Antibody Fv design against a SipW-cognate protein

This site asked a binder to accommodate acidic and basic side chains, exposed loop backbone and small hydrophobic patches within one surface. The target was a Bacillales protein annotated as SipW-cognate class signal peptide, possibly just one domain of it.

Target: MINCGCCPSIINPSPILFFATSTETATANLIGAGEVTVLTLGVSPASAGTRQVKLDSTVQLLATGALLTINYNVSYRLRRSDLVSPLATLTISRATTITLASTFTDIPNLTWNDSISTSVTYTVTIQVNTSTGLSSVVAQTRALNAIVF

Starting Fv: VH: QVQLVESGGGVVRPGRSLRLSCAASGFIFKNYYMNWVRQAPGKGLEWVAYIRDDGDYKYYRDSVKGRFTISRDDSKNTLYLQMNSLRTEDTAVYYCARFGPGYNSIDDDGYTMDVWGLGTTVTVSS VL: DIVMTQSPLSLSVTPGEPASISCRSSQSLLFHGGGYELDWYLQKPGHSPQLLIYLASKRLSGVPDRFSGSGSGTEYTLKISRVEAEDVGVYYCMQNLLYPLTFGQGTKLEIK

A model of the two together, with the target as the first chain:
Amino acid sequence: MINCGCCPSIINPSPILFFATSTETATANLIGAGEVTVLTLGVSPASAGTRQVKLDSTVQLLATGALLTINYNVSYRLRRSDLVSPLATLTISRATTITLASTFTDIPNLTWNDSISTSVTYTVTIQVNTSTGLSSVVAQTRALNAIVF
Amino acid sequence: QVQLVESGGGVVRPGRSLRLSCAASGFIFKNYYMNWVRQAPGKGLEWVAYIRDDGDYKYYRDSVKGRFTISRDDSKNTLYLQMNSLRTEDTAVYYCARFGPGYNSIDDDGYTMDVWGLGTTVTVSS
Amino acid sequence: DIVMTQSPLSLSVTPGEPASISCRSSQSLLFHGGGYELDWYLQKPGHSPQLLIYLASKRLSGVPDRFSGSGSGTEYTLKISRVEAEDVGVYYCMQNLLYPLTFGQGTKLEIK
């Protein structure tokens, strides 16, 4: 340890903690279901004080077409249990024409930083806002990870 | 016509229970978060609880936690507040309120109580 | 819990004159993207509350132009440029940054 003539701080790094949840089990049809929680992750800091959190999430969405013209819009939200508003929202929009009844996959992901001082619950939610020409939208393989520093 | 109508208020003694209902019409109820807000006689507004549109996530003010249960039945377009172990300080007009607009927008701005019910009166006295 | 403090608690205004109501929060209401999570409500006598202003400064559709909201951080103001008889009632600020949602004490507006 180098003593530099200013009062050296004793650095006791907090342990880096890893929290994760994942599943491959498909949801029920998300069309008409409002905002649906598809991932839930409890996160607890190791010690008192404000801790930085790195969040990574992904959700595979499978859409099934019923008509030739498709227009769909989906909100993907990262939420924290004590906050009214989402930490982050991304939107998927598609307007397209398909030649046959078919399925297509979108795999949005959301990476975010946060600060917490107490245990919180993070959720990822999916809301299908527009589903013209679709018979179903489901969430399949999905994961939410948190690293607390 | 967007409308919220509360019912189930009344006069009860301390320790008893009441169940409030809030009937919603004129909008897609299942797409909205819902709140209960109360107002004691001659006093200001006090938030009580909310429930998310999927019904799984609920939050309560500390003074009612463990005694009150918020719930919703989307097939009946109805919000509920089950109030157990009532106390005299729970005496108030109870309003239901929805969260919107902007809730279902690209940018998720403005989680606000844009539509309020008419209120139902709960009186807890000996 | 975020404490919301309004001033004044009562206000008498001559019709046609301006009015100003202040609201202070015990912590910043700033959320990411620069929005301030502060609403203003009016409760007219004998009625349920109605939303006027959200995100500190955005006027709900149908609310007259004479109502304006401003502020940042912990200090917020609702202004009425020219008070009309229909503006009487109790004005509440509310924060919706963190649960539990909390209201100010209310400011009663009366006409002289």

All structures and outcomes here were model predictions, untested by experiment. H: and L: mark the binder's heavy and light chains, and unprefixed residues belong to the target. Numbering is sequential along each chain, following no antibody scheme. Each round modified the best design so far, the incumbent, and changes were carried forward only if they improved on it.

1. The round tested H:Asn31→Lys in CDR-H1, where the asparagine grazed Gly34. The change was predicted to be neutral. Lysine found no lasting partner, and H:Asp108 lost its salt bridge to Arg77 and hydrogen bond to Thr89, suggesting that those links contributed little.

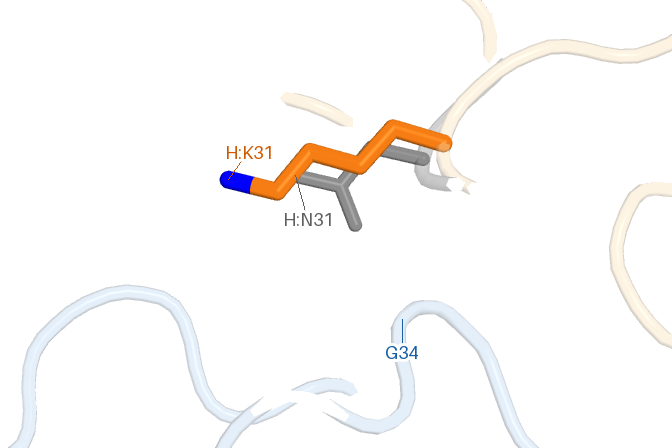
H:Asn31→Lys near Gly34, with the old side chain gray, the new one orange and target residues blue. These views use one predicted model apiece and draw its polar contacts as dashes; some don't hold up in repeat predictions, and the text doesn't count them.

2. H:Tyr111→Met replaced a CDR-H3 tyrosine that hydrogen-bonded to Arg79 and lay against Val84, Ser85 and Pro86. Predicted affinity fell. Methionine only brushed Arg79 and Val84, and new contacts from H:Asn31 and H:Tyr33 apparently could not make up for the missing ring and hydroxyl.

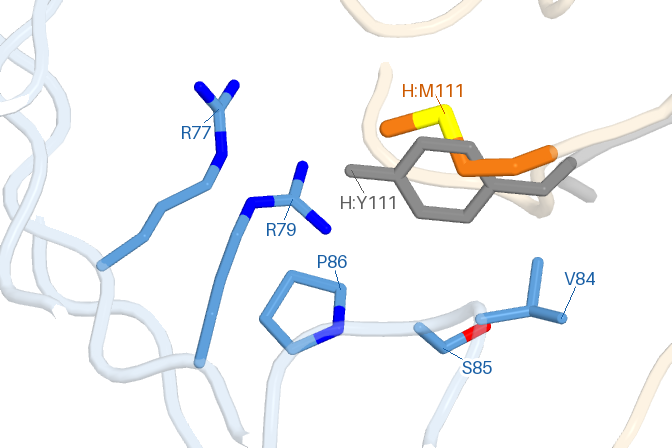
H:Tyr111→Met with Arg77, Arg79, Val84, Ser85 and Pro86.

3. H:Tyr59→Trp enlarged a CDR-H2 residue that just reached Ser81. The variant came out level in the prediction. The indole rested against Ser81 and Asp82, but covering these polar residues probably offered little reward.

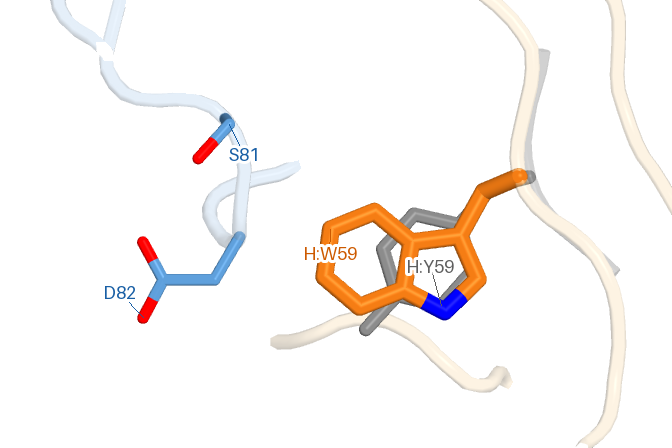
H:Tyr59→Trp beside Ser81 and Asp82.

4. L:Phe31→His/L:Leu101→Tyr altered a CDR-L1 ring resting on Ser85 and a CDR-L3 leucine skimming Val84. The variant was expected to be a much weaker binder. It could not be placed reliably on the target, so no contacts were available to explain the loss or assign it to either change.

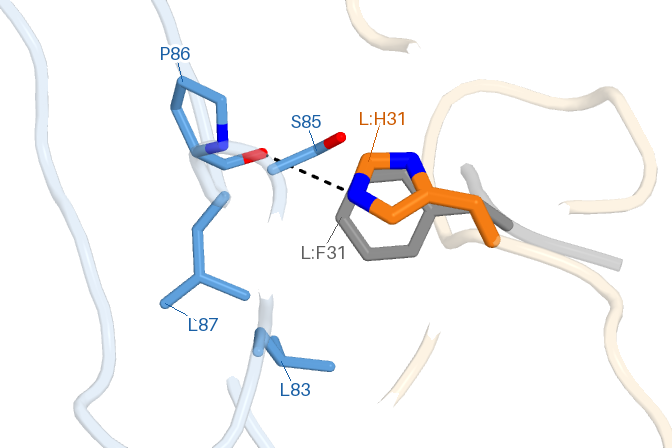
L:Phe31→His with Leu83, Ser85, Pro86 and Leu87.

5. L:Phe31→Met exchanged the same ring on Ser85 for a flexible side chain. Predicted affinity held steady. Methionine made only glancing contact with Ser85, implying that aromatic packing there was dispensable.

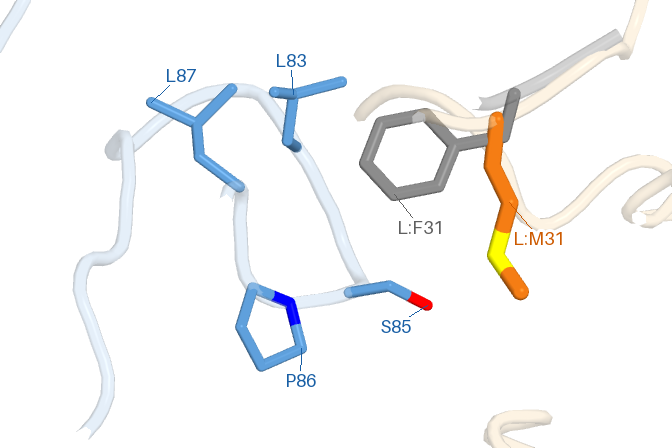
L:Phe31→Met with Leu83, Ser85, Pro86 and Leu87.

6. This round combined H:Lys30→Asn/L:Tyr99→Met. The CDR-H1 lysine had hydrogen-bonded to the Gly32 backbone, while the CDR-L3 tyrosine had covered Asp82, Leu83 and Val84 and shared a backbone hydrogen bond with Asp82. The pair was predicted to be deleterious. Asparagine scarcely reached Gly32, methionine kept only the Asp82 contacts, and H:Asp108 lost its salt bridge. Either change could have been responsible.

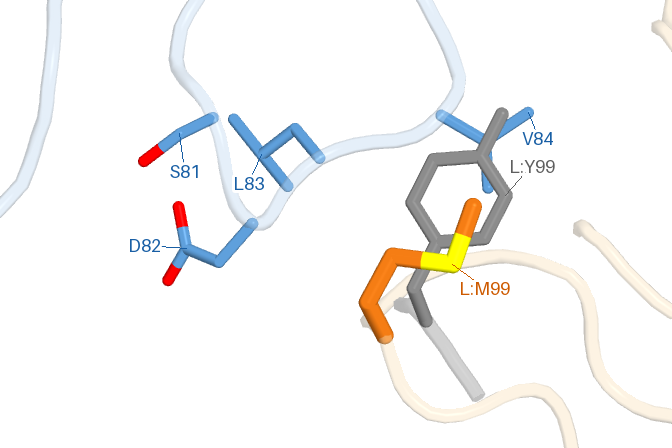
L:Tyr99→Met with Ser81, Asp82, Leu83 and Val84.

7. H:Asp54→Ser replaced a CDR-H2 carboxylate that hydrogen-bonded to Thr37. Predicted affinity rose, and the variant became the incumbent. Serine bonded to the Glu35 backbone and H:Asp56 took over Thr37, although the links from H:Tyr57 to Thr40 and H:Asp108 to Arg77 disappeared. A small, neutral hydrogen-bond donor plausibly suited the surroundings of acidic Glu35 better than another negative charge.

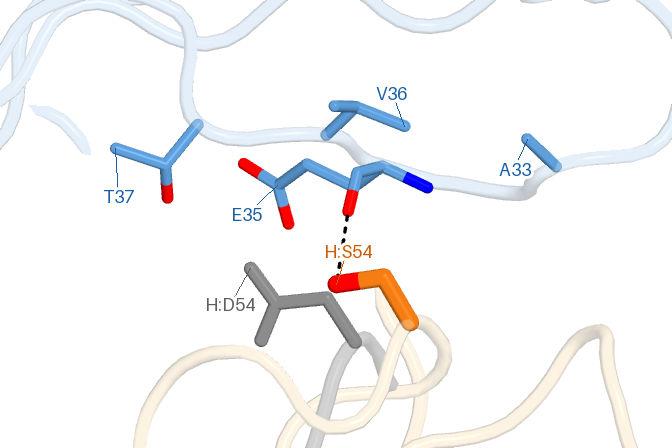
H:Asp54→Ser with Ala33, Glu35, Val36 and Thr37.

8. H:Ser54→Asn/H:Tyr59→Phe changed the serine bonded to Glu35 and a tyrosine now resting on Ser81. The variant came out behind in the prediction. Neither new residue held a target contact. H:Tyr33 lost its bond to Arg79 and H:Asp53 its bond to Glu35, though contacts formed elsewhere, including the Arg77 salt bridge. Asparagine may have fitted poorly, but its effect was not separated from removal of the tyrosine hydroxyl.

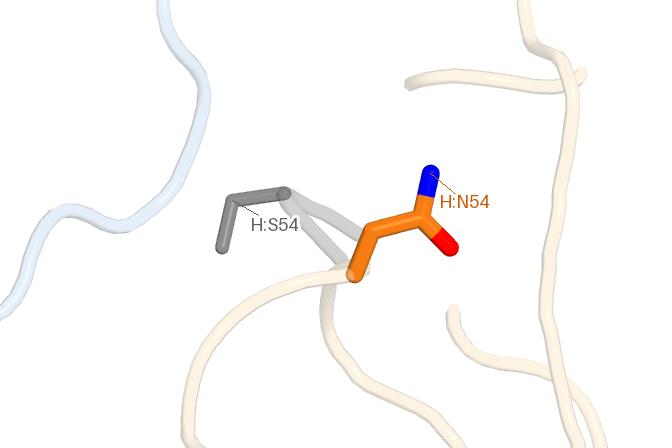
H:Ser54→Asn, with the old binder overlaid on the new pose and no target residue near enough to draw.

9. L:His32→Phe replaced a CDR-L1 histidine lying against Leu87. The change was predicted to be neutral. Phenylalanine settled on Trp112 instead, apparently trading one nonpolar contact for a comparable one.

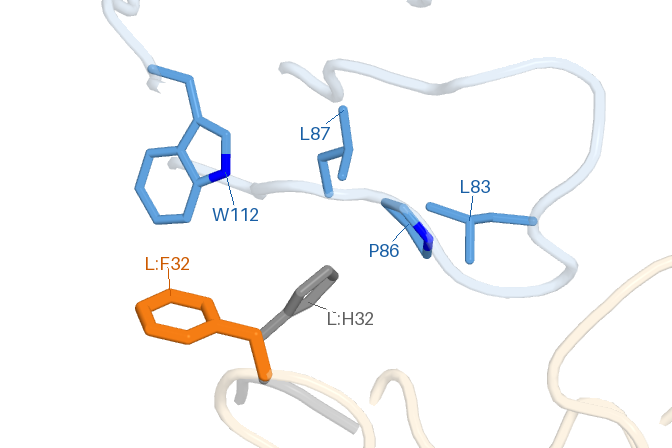
L:His32→Phe with Leu83, Pro86, Leu87 and Trp112.

10. L:His32→Trp put a larger ring at that same Leu87 contact. Predicted affinity was essentially unchanged. Tryptophan also moved to Trp112, suggesting that extra aromatic area brought no net benefit here.

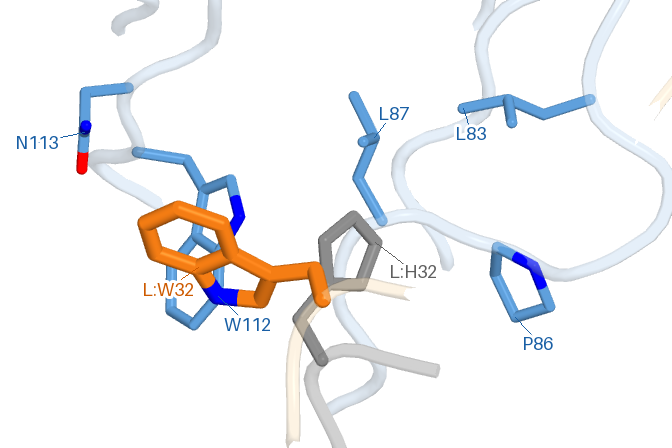
L:His32→Trp with Leu83, Pro86, Leu87, Trp112 and Asn113.

11. H:Phe99→Pro/L:Glu37→Asp changed a CDR-H3 residue without a persistent target contact and a CDR-L1 glutamate that now only grazed Ser85. The variant was expected to bind about as well as the incumbent. Proline stayed out of contact and aspartate still grazed Ser85. Contacts gained elsewhere, with Gln127, Trp112 and Leu83, seemingly added little overall.

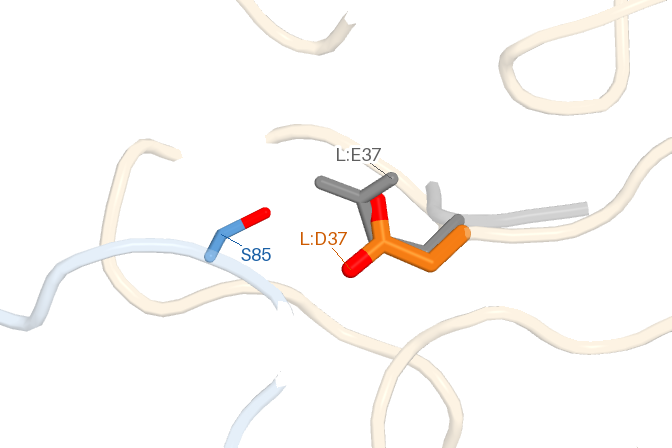
L:Glu37→Asp beside Ser85.

12. L:Leu98→Arg introduced a charge in CDR-L3, where leucine sat against Asp82 and Leu83. The prediction put it level with the incumbent. Arginine retained the Leu83 contact and formed a salt bridge with Asp82, but it also approached Arg80, whose repulsion may have cancelled the gain.

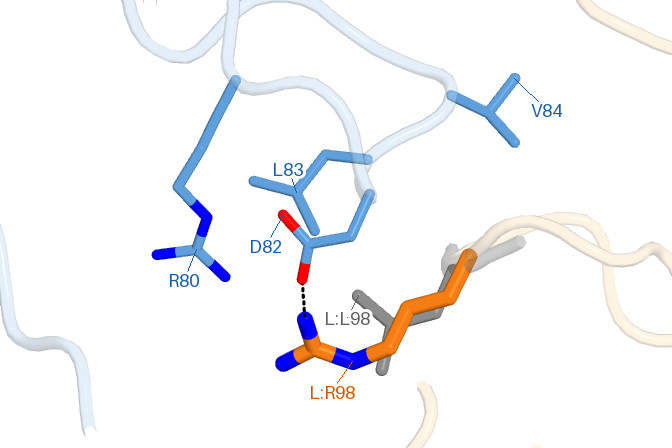
L:Leu98→Arg with Arg80, Asp82, Leu83 and Val84.

13. L:His32→Trp/L:Glu37→Leu altered the histidine on Leu87 and the glutamate at the edge of Ser85. Together they were predicted to be neutral. Tryptophan contacted Leu87 and Trp112 and bonded to the Leu87 backbone, leucine brushed Ser85, and H:Tyr57 bonded to the Ser81 backbone. The contacts did not explain why these additions brought no gain.

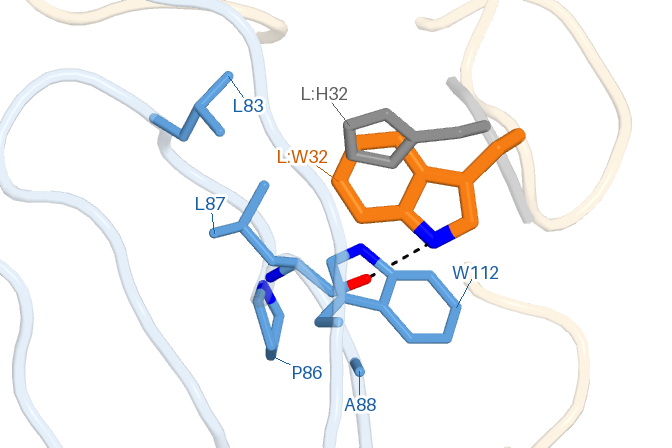
L:His32→Trp with Leu83, Pro86, Leu87, Ala88 and Trp112.

14. L:Phe31→Gly/L:Tyr99→Trp removed the ring on Ser85 and enlarged the one against Leu83 and Val84, at a position backbone-bonded to Asp82. The variant came out ahead in the prediction and became the incumbent. Glycine made no lasting contact. Tryptophan kept the Asp82 bond and Val84 packing and added a hydrogen bond to the Leu83 backbone, while L:His32 gained contact with Leu83. The indole NH may have supplied a well-placed donor, and glycine may have let CDR-L1 settle, but neither change was tested alone.

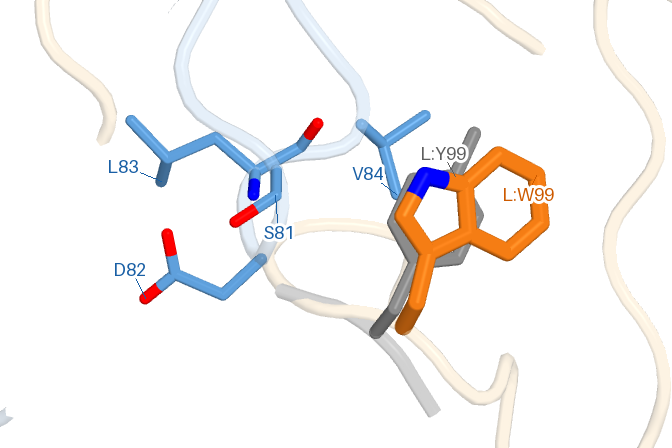
L:Tyr99→Trp with Ser81, Asp82, Leu83 and Val84.

15. H:Ile106→Thr replaced a CDR-H3 isoleucine in faint contact with Thr91. Predicted affinity stayed about the same, and the incumbent was retained. Threonine had no stable partner, consistent with a peripheral position.

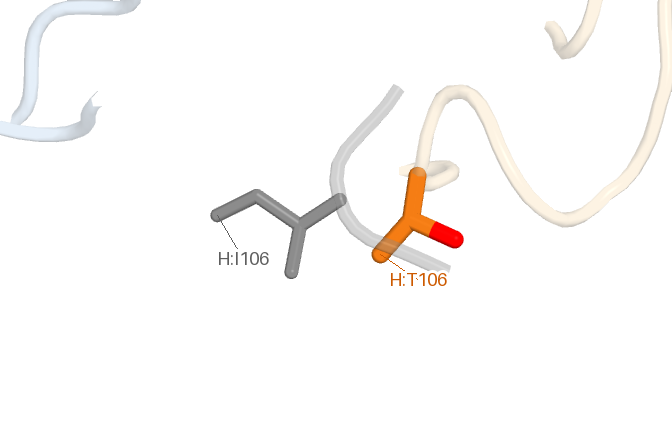
H:Ile106→Thr, with the old binder overlaid on the new pose and no target residue near enough to draw.

The best design came from round 14 and carried H:Asp54→Ser/L:Phe31→Gly/L:Tyr99→Trp. It was expected to be a much stronger binder than the starting Fv, and its interface was modelled with confidence.

Final Fv: VH: QVQLVESGGGVVRPGRSLRLSCAASGFIFKNYYMNWVRQAPGKGLEWVAYIRDSGDYKYYRDSVKGRFTISRDDSKNTLYLQMNSLRTEDTAVYYCARFGPGYNSIDDDGYTMDVWGLGTTVTVSS VL: DIVMTQSPLSLSVTPGEPASISCRSSQSLLGHGGGYELDWYLQKPGHSPQLLIYLASKRLSGVPDRFSGSGSGTEYTLKISRVEAEDVGVYYCMQNLLWPLTFGQGTKLEIK

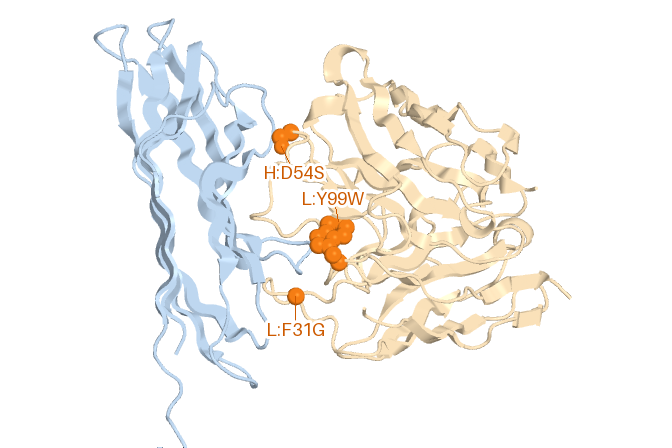
The final complex, with the target pale blue, the binder pale orange and side chains that differ from the start as orange spheres.

Overall, the predictions favored hydrogen bonds to the target's exposed backbone in two regions. Around Glu35 and Thr37, they favored a small, neutral serine at H:54, alongside backbone bonds from H:Asp53 and H:Asp56. H:Tyr33 and H:Arg52 also engaged Glu35, although none of these supporting residues was varied. Along Asp82 to Pro86, they favored aromatic side chains able to both pack and hydrogen-bond: tyrosine at H:111, reaching Arg79, and tryptophan at L:99, accompanied by glycine at L:31. L:Leu97 added a backbone bond to Val84, and L:98 covered Leu83 as either leucine or arginine.

The predictions argued against aspartate at H:54, methionine at H:111, and the pairs H:Lys30→Asn/L:Tyr99→Met, H:Ser54→Asn/H:Tyr59→Phe and especially L:Phe31→His/L:Leu101→Tyr. Larger rings at H:59 or L:32 and a salt bridge to Asp82 beside Arg80 offered no predicted advantage.